The binder covers a strongly basic patch on a bacterial RNA-binding protein. Three consecutive arginines in a loop form one part of this surface, while a leucine, a lysine and two glycines in helices, with a nearby loop threonine, form the other.

Target sequence: MENKVTFKINGEHIELLALLKALGIAQTGGHAKMIVDSEEVTRNGITEHRRRAKCIKGDLICVGDQKIQLK

Starting design, an 85-residue minibinder: SMLSFDEQIAQIETLLKLSPKRGLKRAYQMLDNYEDQAIEIEDAIAAGVPGADSPDILARKARLKVDIDKLYAFIDKAEAEQASQ

Folding the sequences together gives this model.
Amino acid sequence: MENKVTFKINGEHIELLALLKALGIAQTGGHAKMIVDSEEVTRNGITEHRRRAKCIKGDLICVGDQKIQLK
Amino acid sequence: SMLSFDEQIAQIETLLKLSPKRGLKRAYQMLDNYEDQAIEIEDAIAAGVPGADSPDILARKARLKVDIDKLYAFIDKAEAEQASQ
């Protein structure tokens, strides 16, 4: 089963915490922070440790089995 | 907690000269504290807590975002300098 979604950015970037909340992967900023701090997120194949990383169009964000293609 | 952003940075810069490892640890602790404060404000606003979006709190949120950006840049510089050792 493929777990891939597309997320359109309205602007030049979206901060990683905001992305996780917008997708419903995290219910709160605190929950999103825990997800990032647990090293559960990769950005373009590399673990993303920065909670407020500025994610841009073309980035592939993975959270566990969930793949998010930013457009 | 009583120190300004700039005073805390100055203390960390001094610590970095004595021990890069301990200075970076302190910088990440400062970042964690600032991000927790910003997250608390953002979550309270999102939850509709009365008064969470007052002008004073929004101004504090804006200052926190600027300071967090500065901390990321500061940590990037400190880590690059350590890697050249």

The binder's second helix supplies most of the starting interface, and its third helix reaches the target's Arg50, Arg51 and Arg52 loop. Every structure and outcome here is computed rather than measured. Each variant mutates the binder and is compared with the baseline, the best design so far.

## Glu42 to His

What happens when the binder's Glu42, in the second helix, becomes His? The glutamate forms a salt bridge with target Arg52.

The modelled interface deteriorates sharply, and no reliable bound arrangement emerges. Histidine is shorter and mostly neutral, so it probably cannot replace the attraction between carboxylate and arginine. Glu42 stays.

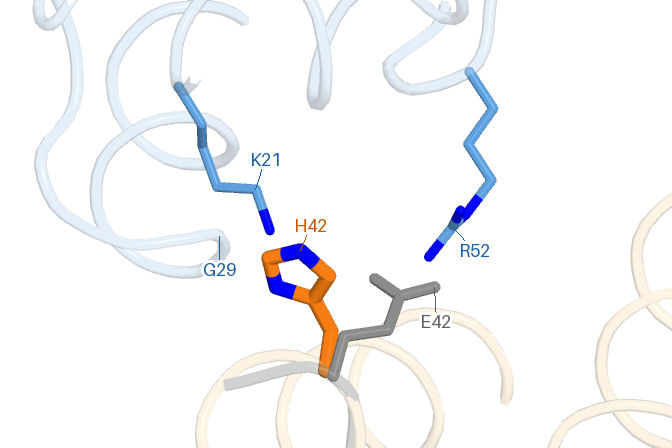
Glu42 to His, overlaid on the earlier pose, with the old side chain gray, the new one orange and target Lys21, Gly29 and Arg52 blue. Dashes in these pictures mark polar contacts in a single prediction; a bond that most other predictions lack is treated as absent in the text.

## Ala38 to Leu

How does Ala38 to Leu fare? This small second-helix residue only grazes target Arg52.

Predicted affinity is higher, and the variant becomes the baseline. Leu38 rests against Arg52, and elsewhere binder Asp69 gains a salt bridge with target Lys54. Arginine has a hydrocarbon stem as well as a charged tip, which plausibly gives the larger side chain a useful surface to cover.

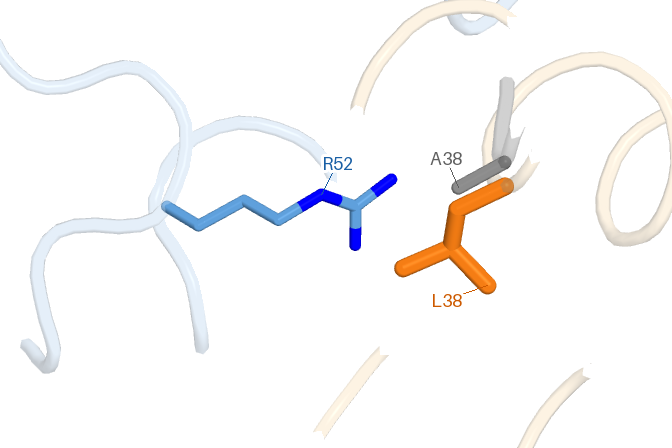
Ala38 to Leu beside target Arg52.

## Glu42 to Phe

What does Glu42 to Phe do? In this baseline the glutamate pairs with target Arg52, but also lies near the like charge of target Glu15.

The mutation is predicted to be severely damaging and is dropped. The binder cannot be placed with confidence. As with histidine, losing the salt bridge seems to matter more than any relief from repulsion.

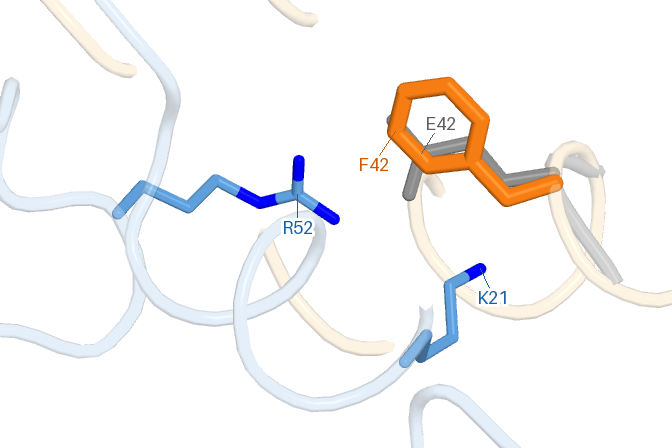
Glu42 to Phe, overlaid on the earlier pose, with target Lys21 and Arg52.

## Glu35 to Arg

What follows from reversing a second-helix charge with Glu35 to Arg? The glutamate lies against target Arg51 and forms a salt bridge with it.

The variant is far inferior by the score, so the baseline stands. No convincing complex is predicted, probably because a positive side chain now faces the target's positive loop.

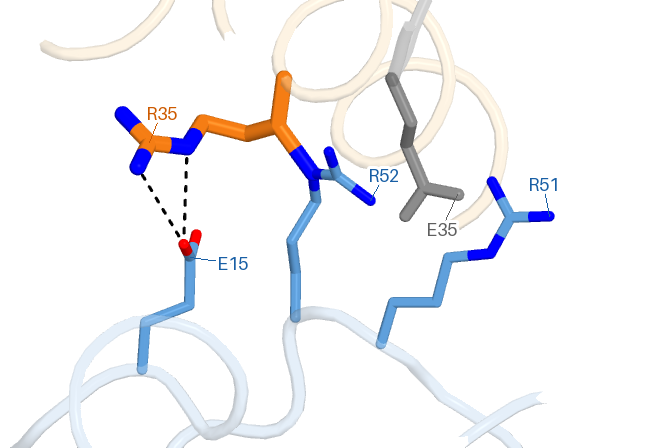
Glu35 to Arg with target Glu15, Arg51 and Arg52.

## Ile39 to Met

How does the interface respond to Ile39 to Met? From the second helix, the isoleucine nestles against target Leu17, Gly29 and Lys33.

Predicted affinity is much lower, and Ile39 is kept. The variant's position on the target is uncertain. Both residues are hydrophobic, which suggests that this spot favors isoleucine's compact, branched shape over a longer, flexible chain.

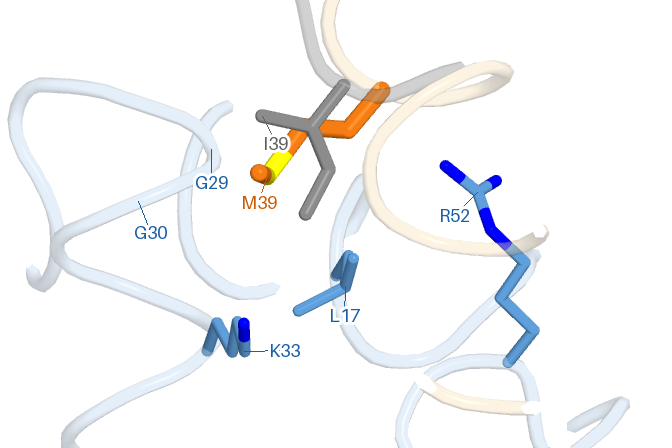
Ile39 to Met among target Leu17, Gly29, Gly30, Lys33 and Arg52.

## Leu38 to Ile

Does Leu38 to Ile, an exchange of isomers, make a difference? The leucine leans on target Arg52.

The modelled interface deteriorates, so leucine remains. Ile38 makes only glancing contact with Arg52, much as alanine does. With its branch closer to the backbone, isoleucine probably puts less bulk within reach of the arginine.

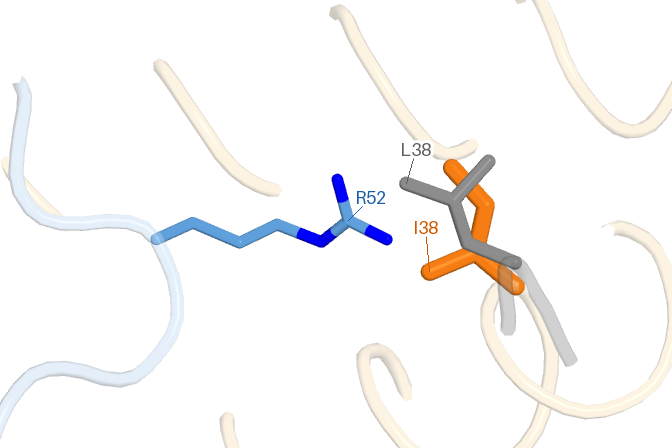
Leu38 to Ile next to target Arg52.

## Tyr72 to Ala

What comes of Tyr72 to Ala in the third helix? The tyrosine lies against target Arg50 and Arg52, with a backbone hydrogen bond to Arg50 and another hydrogen bond to the backbone of Arg52.

This variant is inferior by the score and is set aside. Ala72 scarcely reaches Arg50. Elsewhere, binder Glu79 gains a salt bridge with target Arg50, binder Asp32 loses its bridge to target Lys33, and binder Asp69 approaches the like charge of target Glu15. The missing ring and hydroxyl are the likeliest cost.

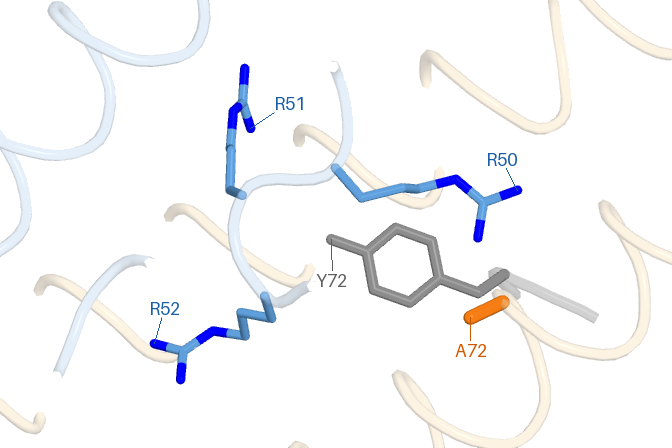
Tyr72 to Ala facing target Arg50, Arg51 and Arg52.

## Leu31 to Ala

What is the effect of Leu31 to Ala? This second-helix leucine has no consistent contact with the target.

Expected affinity is lower, and Leu31 is retained. Alanine makes no lasting contact either, but binder Tyr72 loses its packing and hydrogen bond with target Arg52, and binder Asp32 loses its bridge to target Lys33. The leucine may help position the residues that do touch the target.

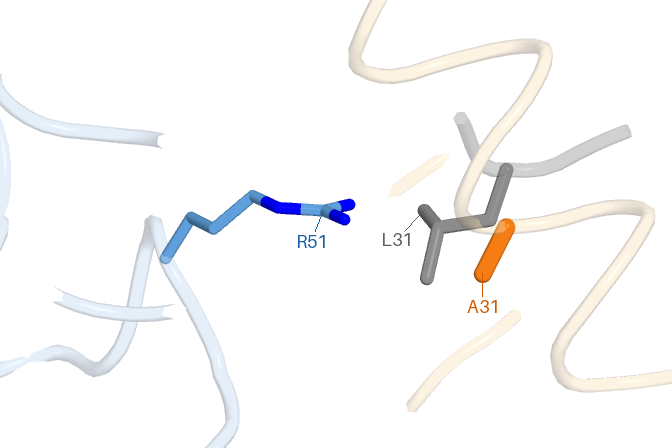
Leu31 to Ala with target Arg51.

## Tyr72 to Phe

How does Tyr72 to Phe compare with the baseline? It keeps the ring that lies against target Arg50 and Arg52, but removes the hydroxyl that bonds to the Arg52 backbone.

It is predicted to be highly damaging and is not kept. No trustworthy binding geometry appears, which points to the hydroxyl as an anchor. The contacts do not explain why phenylalanine costs more than alanine.

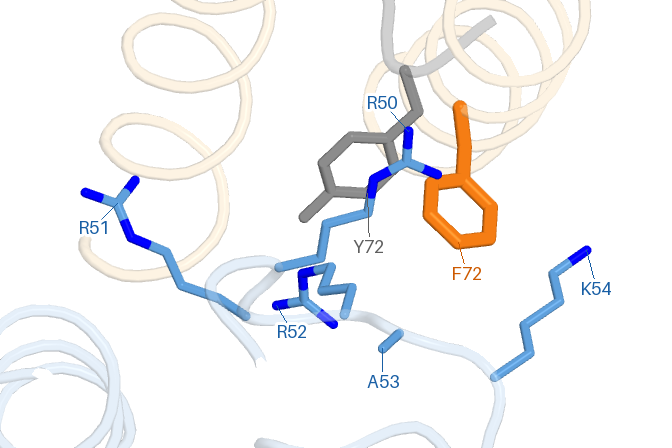
Tyr72 to Phe alongside target residues Arg50 through Lys54.

## Met30 to Leu

Where does Met30 to Leu leave the design? The methionine, in the second helix, makes no sustained target contact.

Predicted affinity is about the same, and the baseline keeps Met30. Leucine also stays clear of the target. Binder Asp32 is no longer close to the like charge of target Asp37, but this brings no evident benefit.

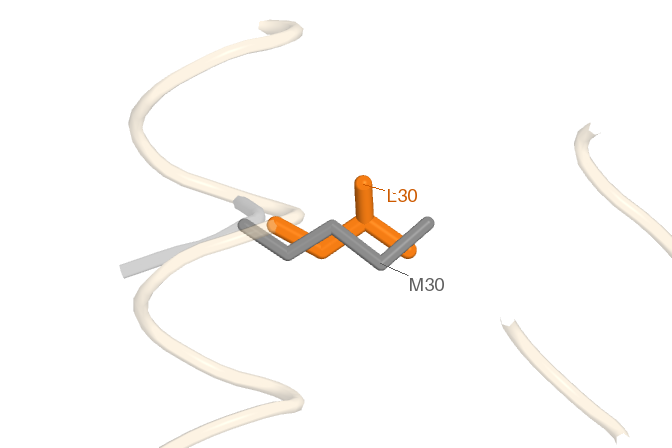
Met30 to Leu, with no target residue near enough to draw.

## Glu35 to Ile

What about a nonpolar mutation, Glu35 to Ile? The glutamate meets target Arg51 through both packing and a salt bridge.

The modelled interface deteriorates badly, and the mutation is discarded. The binder finds no dependable placement. Taken with the arginine variant, this suggests that position 35 needs a negative charge, and that simply avoiding a positive one is not enough.

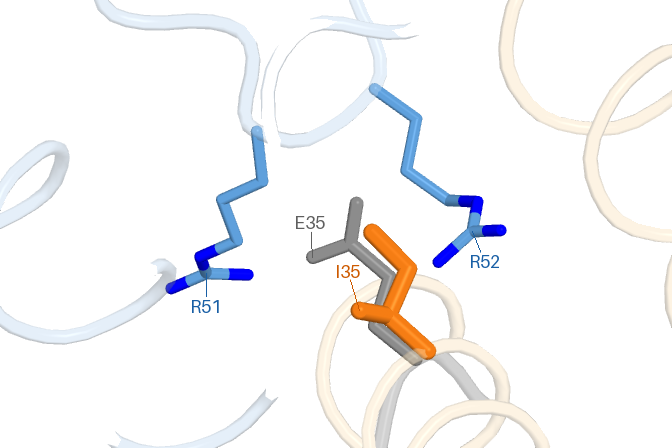
Glu35 to Ile near target Arg51 and Arg52.

## Glu35 to Asp

How does Glu35 to Asp turn out? The side chain that pairs with target Arg51 keeps its charge and becomes one carbon shorter.

The modelled interface improves, giving a new baseline. Asp35 forms salt bridges with both target Arg51 and Arg52, and rests against the latter. Binder Asp36 gains a bridge to Arg51, binder Asp32 settles against that same arginine, and binder Asp43 closes onto target Gly29.

Meanwhile, Asp32 loses its bridge to target Lys33 and its proximity to target Asp37, and binder Asp69 parts from target Lys54. The shorter acid probably lets the helix sit more snugly against the arginine loop.

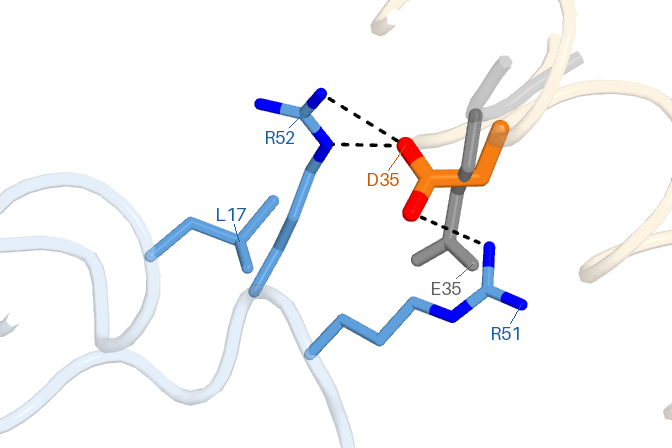
Glu35 to Asp with target Leu17, Arg51 and Arg52.

## Tyr72 to Gln

What does Tyr72 to Gln bring? In the updated baseline, the tyrosine still lies against target Arg50 and Arg52 and hydrogen-bonds to the Arg52 backbone.

Computed affinity is far lower, so Tyr72 stays. Gln72 only brushes the two arginines. Glutamine can form hydrogen bonds, but apparently lacks the reach and broad ring face that tyrosine offers here.

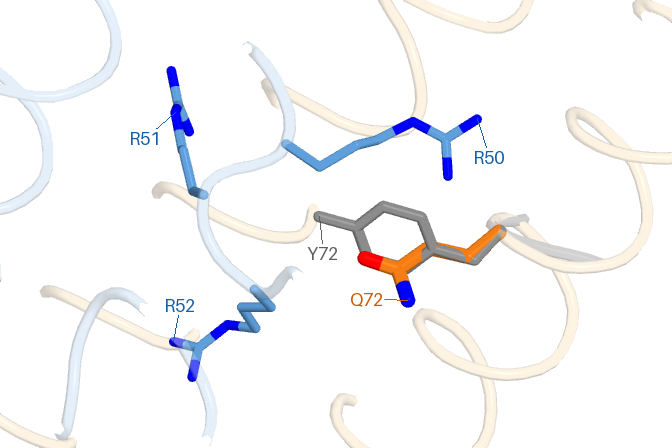
Tyr72 to Gln beside target Arg50, Arg51 and Arg52.

## Asp35 to Gln

How does the design take Asp35 to Gln? The aspartate forms salt bridges with target Arg51 and Arg52 and sits against Arg52.

By the score, the variant is greatly inferior, and Asp35 is retained. The prediction settles on no credible complex. A neutral amide seems unable to stand in for the acid, consistent with the isoleucine and arginine results.

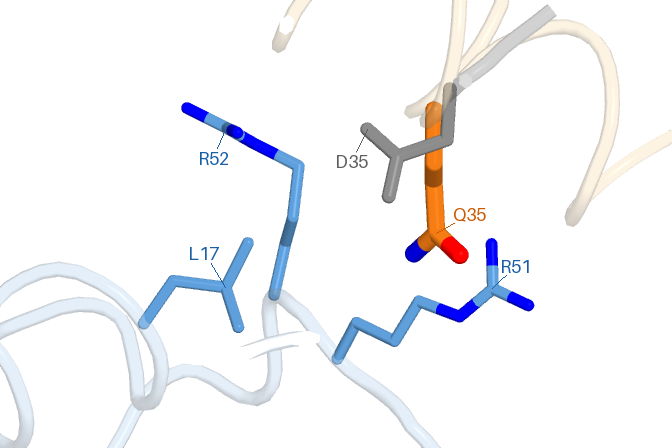
Asp35 to Gln near target Leu17, Arg51 and Arg52.

## Glu13 to Arg

Does the charge reversal Glu13 to Arg change anything? The glutamate sits in the first helix, without persistent target contact.

The mutation is predicted to be tolerated, with essentially no change, and is not adopted. Arg13 does not engage the target either, so its charge is presumably too remote to matter.

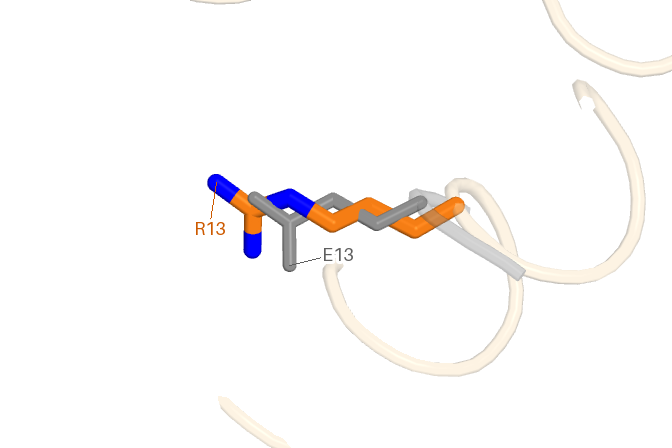
Glu13 to Arg, with no target residue close enough to show.

## Asp32 to Asn

What results from neutralizing a second-helix acid with Asp32 to Asn? In this baseline the aspartate rests on target Arg51 without forming a salt bridge.

The mutation is predicted to be advantageous and joins the baseline. Asn32 touches Arg51 just as aspartate does, so the contacts leave the gain unexplained. One possibility is that an unpaired charge is costly at the interface, especially near the binder's own Asp35 and Asp36.

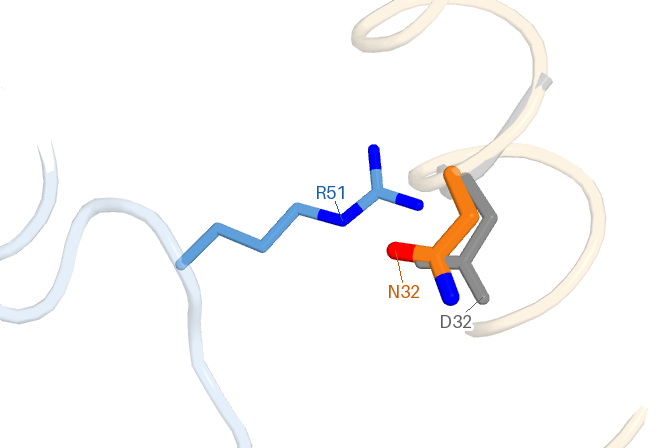
Asp32 to Asn beside target Arg51.

## Tyr72 to Leu

How does Tyr72 to Leu perform? The tyrosine spans target Arg50 and Arg52 and bonds to the backbone of Arg52.

The modelled interface deteriorates steeply, and the baseline is unchanged. Leu72 keeps only faint contact with Arg50. Since alanine, phenylalanine and glutamine also fall short, the loop appears to need the ring and hydroxyl together.

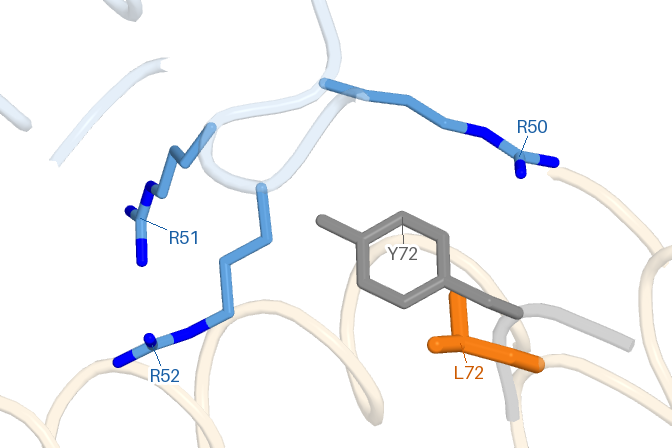
Tyr72 to Leu with target Arg50, Arg51 and Arg52.

## The resulting design

The best design carries Ala38 to Leu, Glu35 to Asp and Asp32 to Asn. It is far superior to the starting design by the score, and its interface is predicted with confidence.

Final sequence: SMLSFDEQIAQIETLLKLSPKRGLKRAYQMLNNYDDQLIEIEDAIAAGVPGADSPDILARKARLKVDIDKLYAFIDKAEAEQASQ

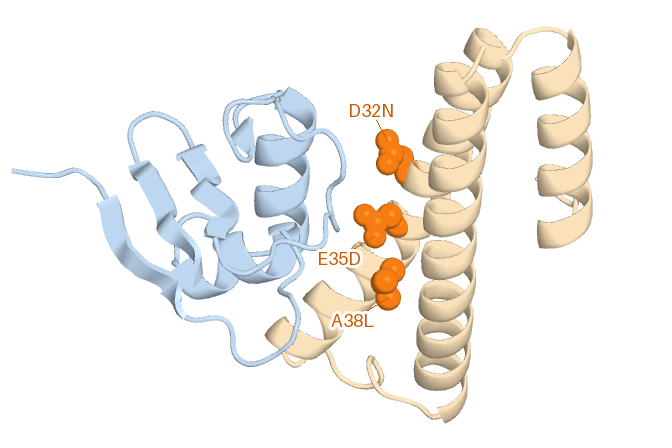
The whole final complex, with the target pale blue, the binder pale orange and side chains that differ from the start as orange spheres.

## What does this target want from a binder?

The predictions favor well-placed acids facing the target's arginines. Binder position 35 does best with Asp, which reaches target Arg51 and Arg52, and position 42 with Glu, paired with Arg52. Position 32, once its salt bridge is gone, does better with neutral Asn.

They also favor specific shapes: Leu38 against target Arg52, Ile39 against target Leu17, Gly29 and Lys33, and Tyr72 with its ring on the arginines and its hydroxyl at the loop backbone. Binder Leu31 seems to lend indirect support.

Contacts untested by mutation complete the modelled interface. Binder Asp36 pairs with target Lys33 and Arg51, binder Asp43 bonds to the backbone of target Gly29 and Gly30, and binder Tyr28, Asp76 and Glu79 engage target Arg50.

The predictions argue against removing the binder's negative charge at 35 or 42, replacing Tyr72, shrinking Leu31, or treating similar hydrophobic residues as interchangeable at 38 and 39.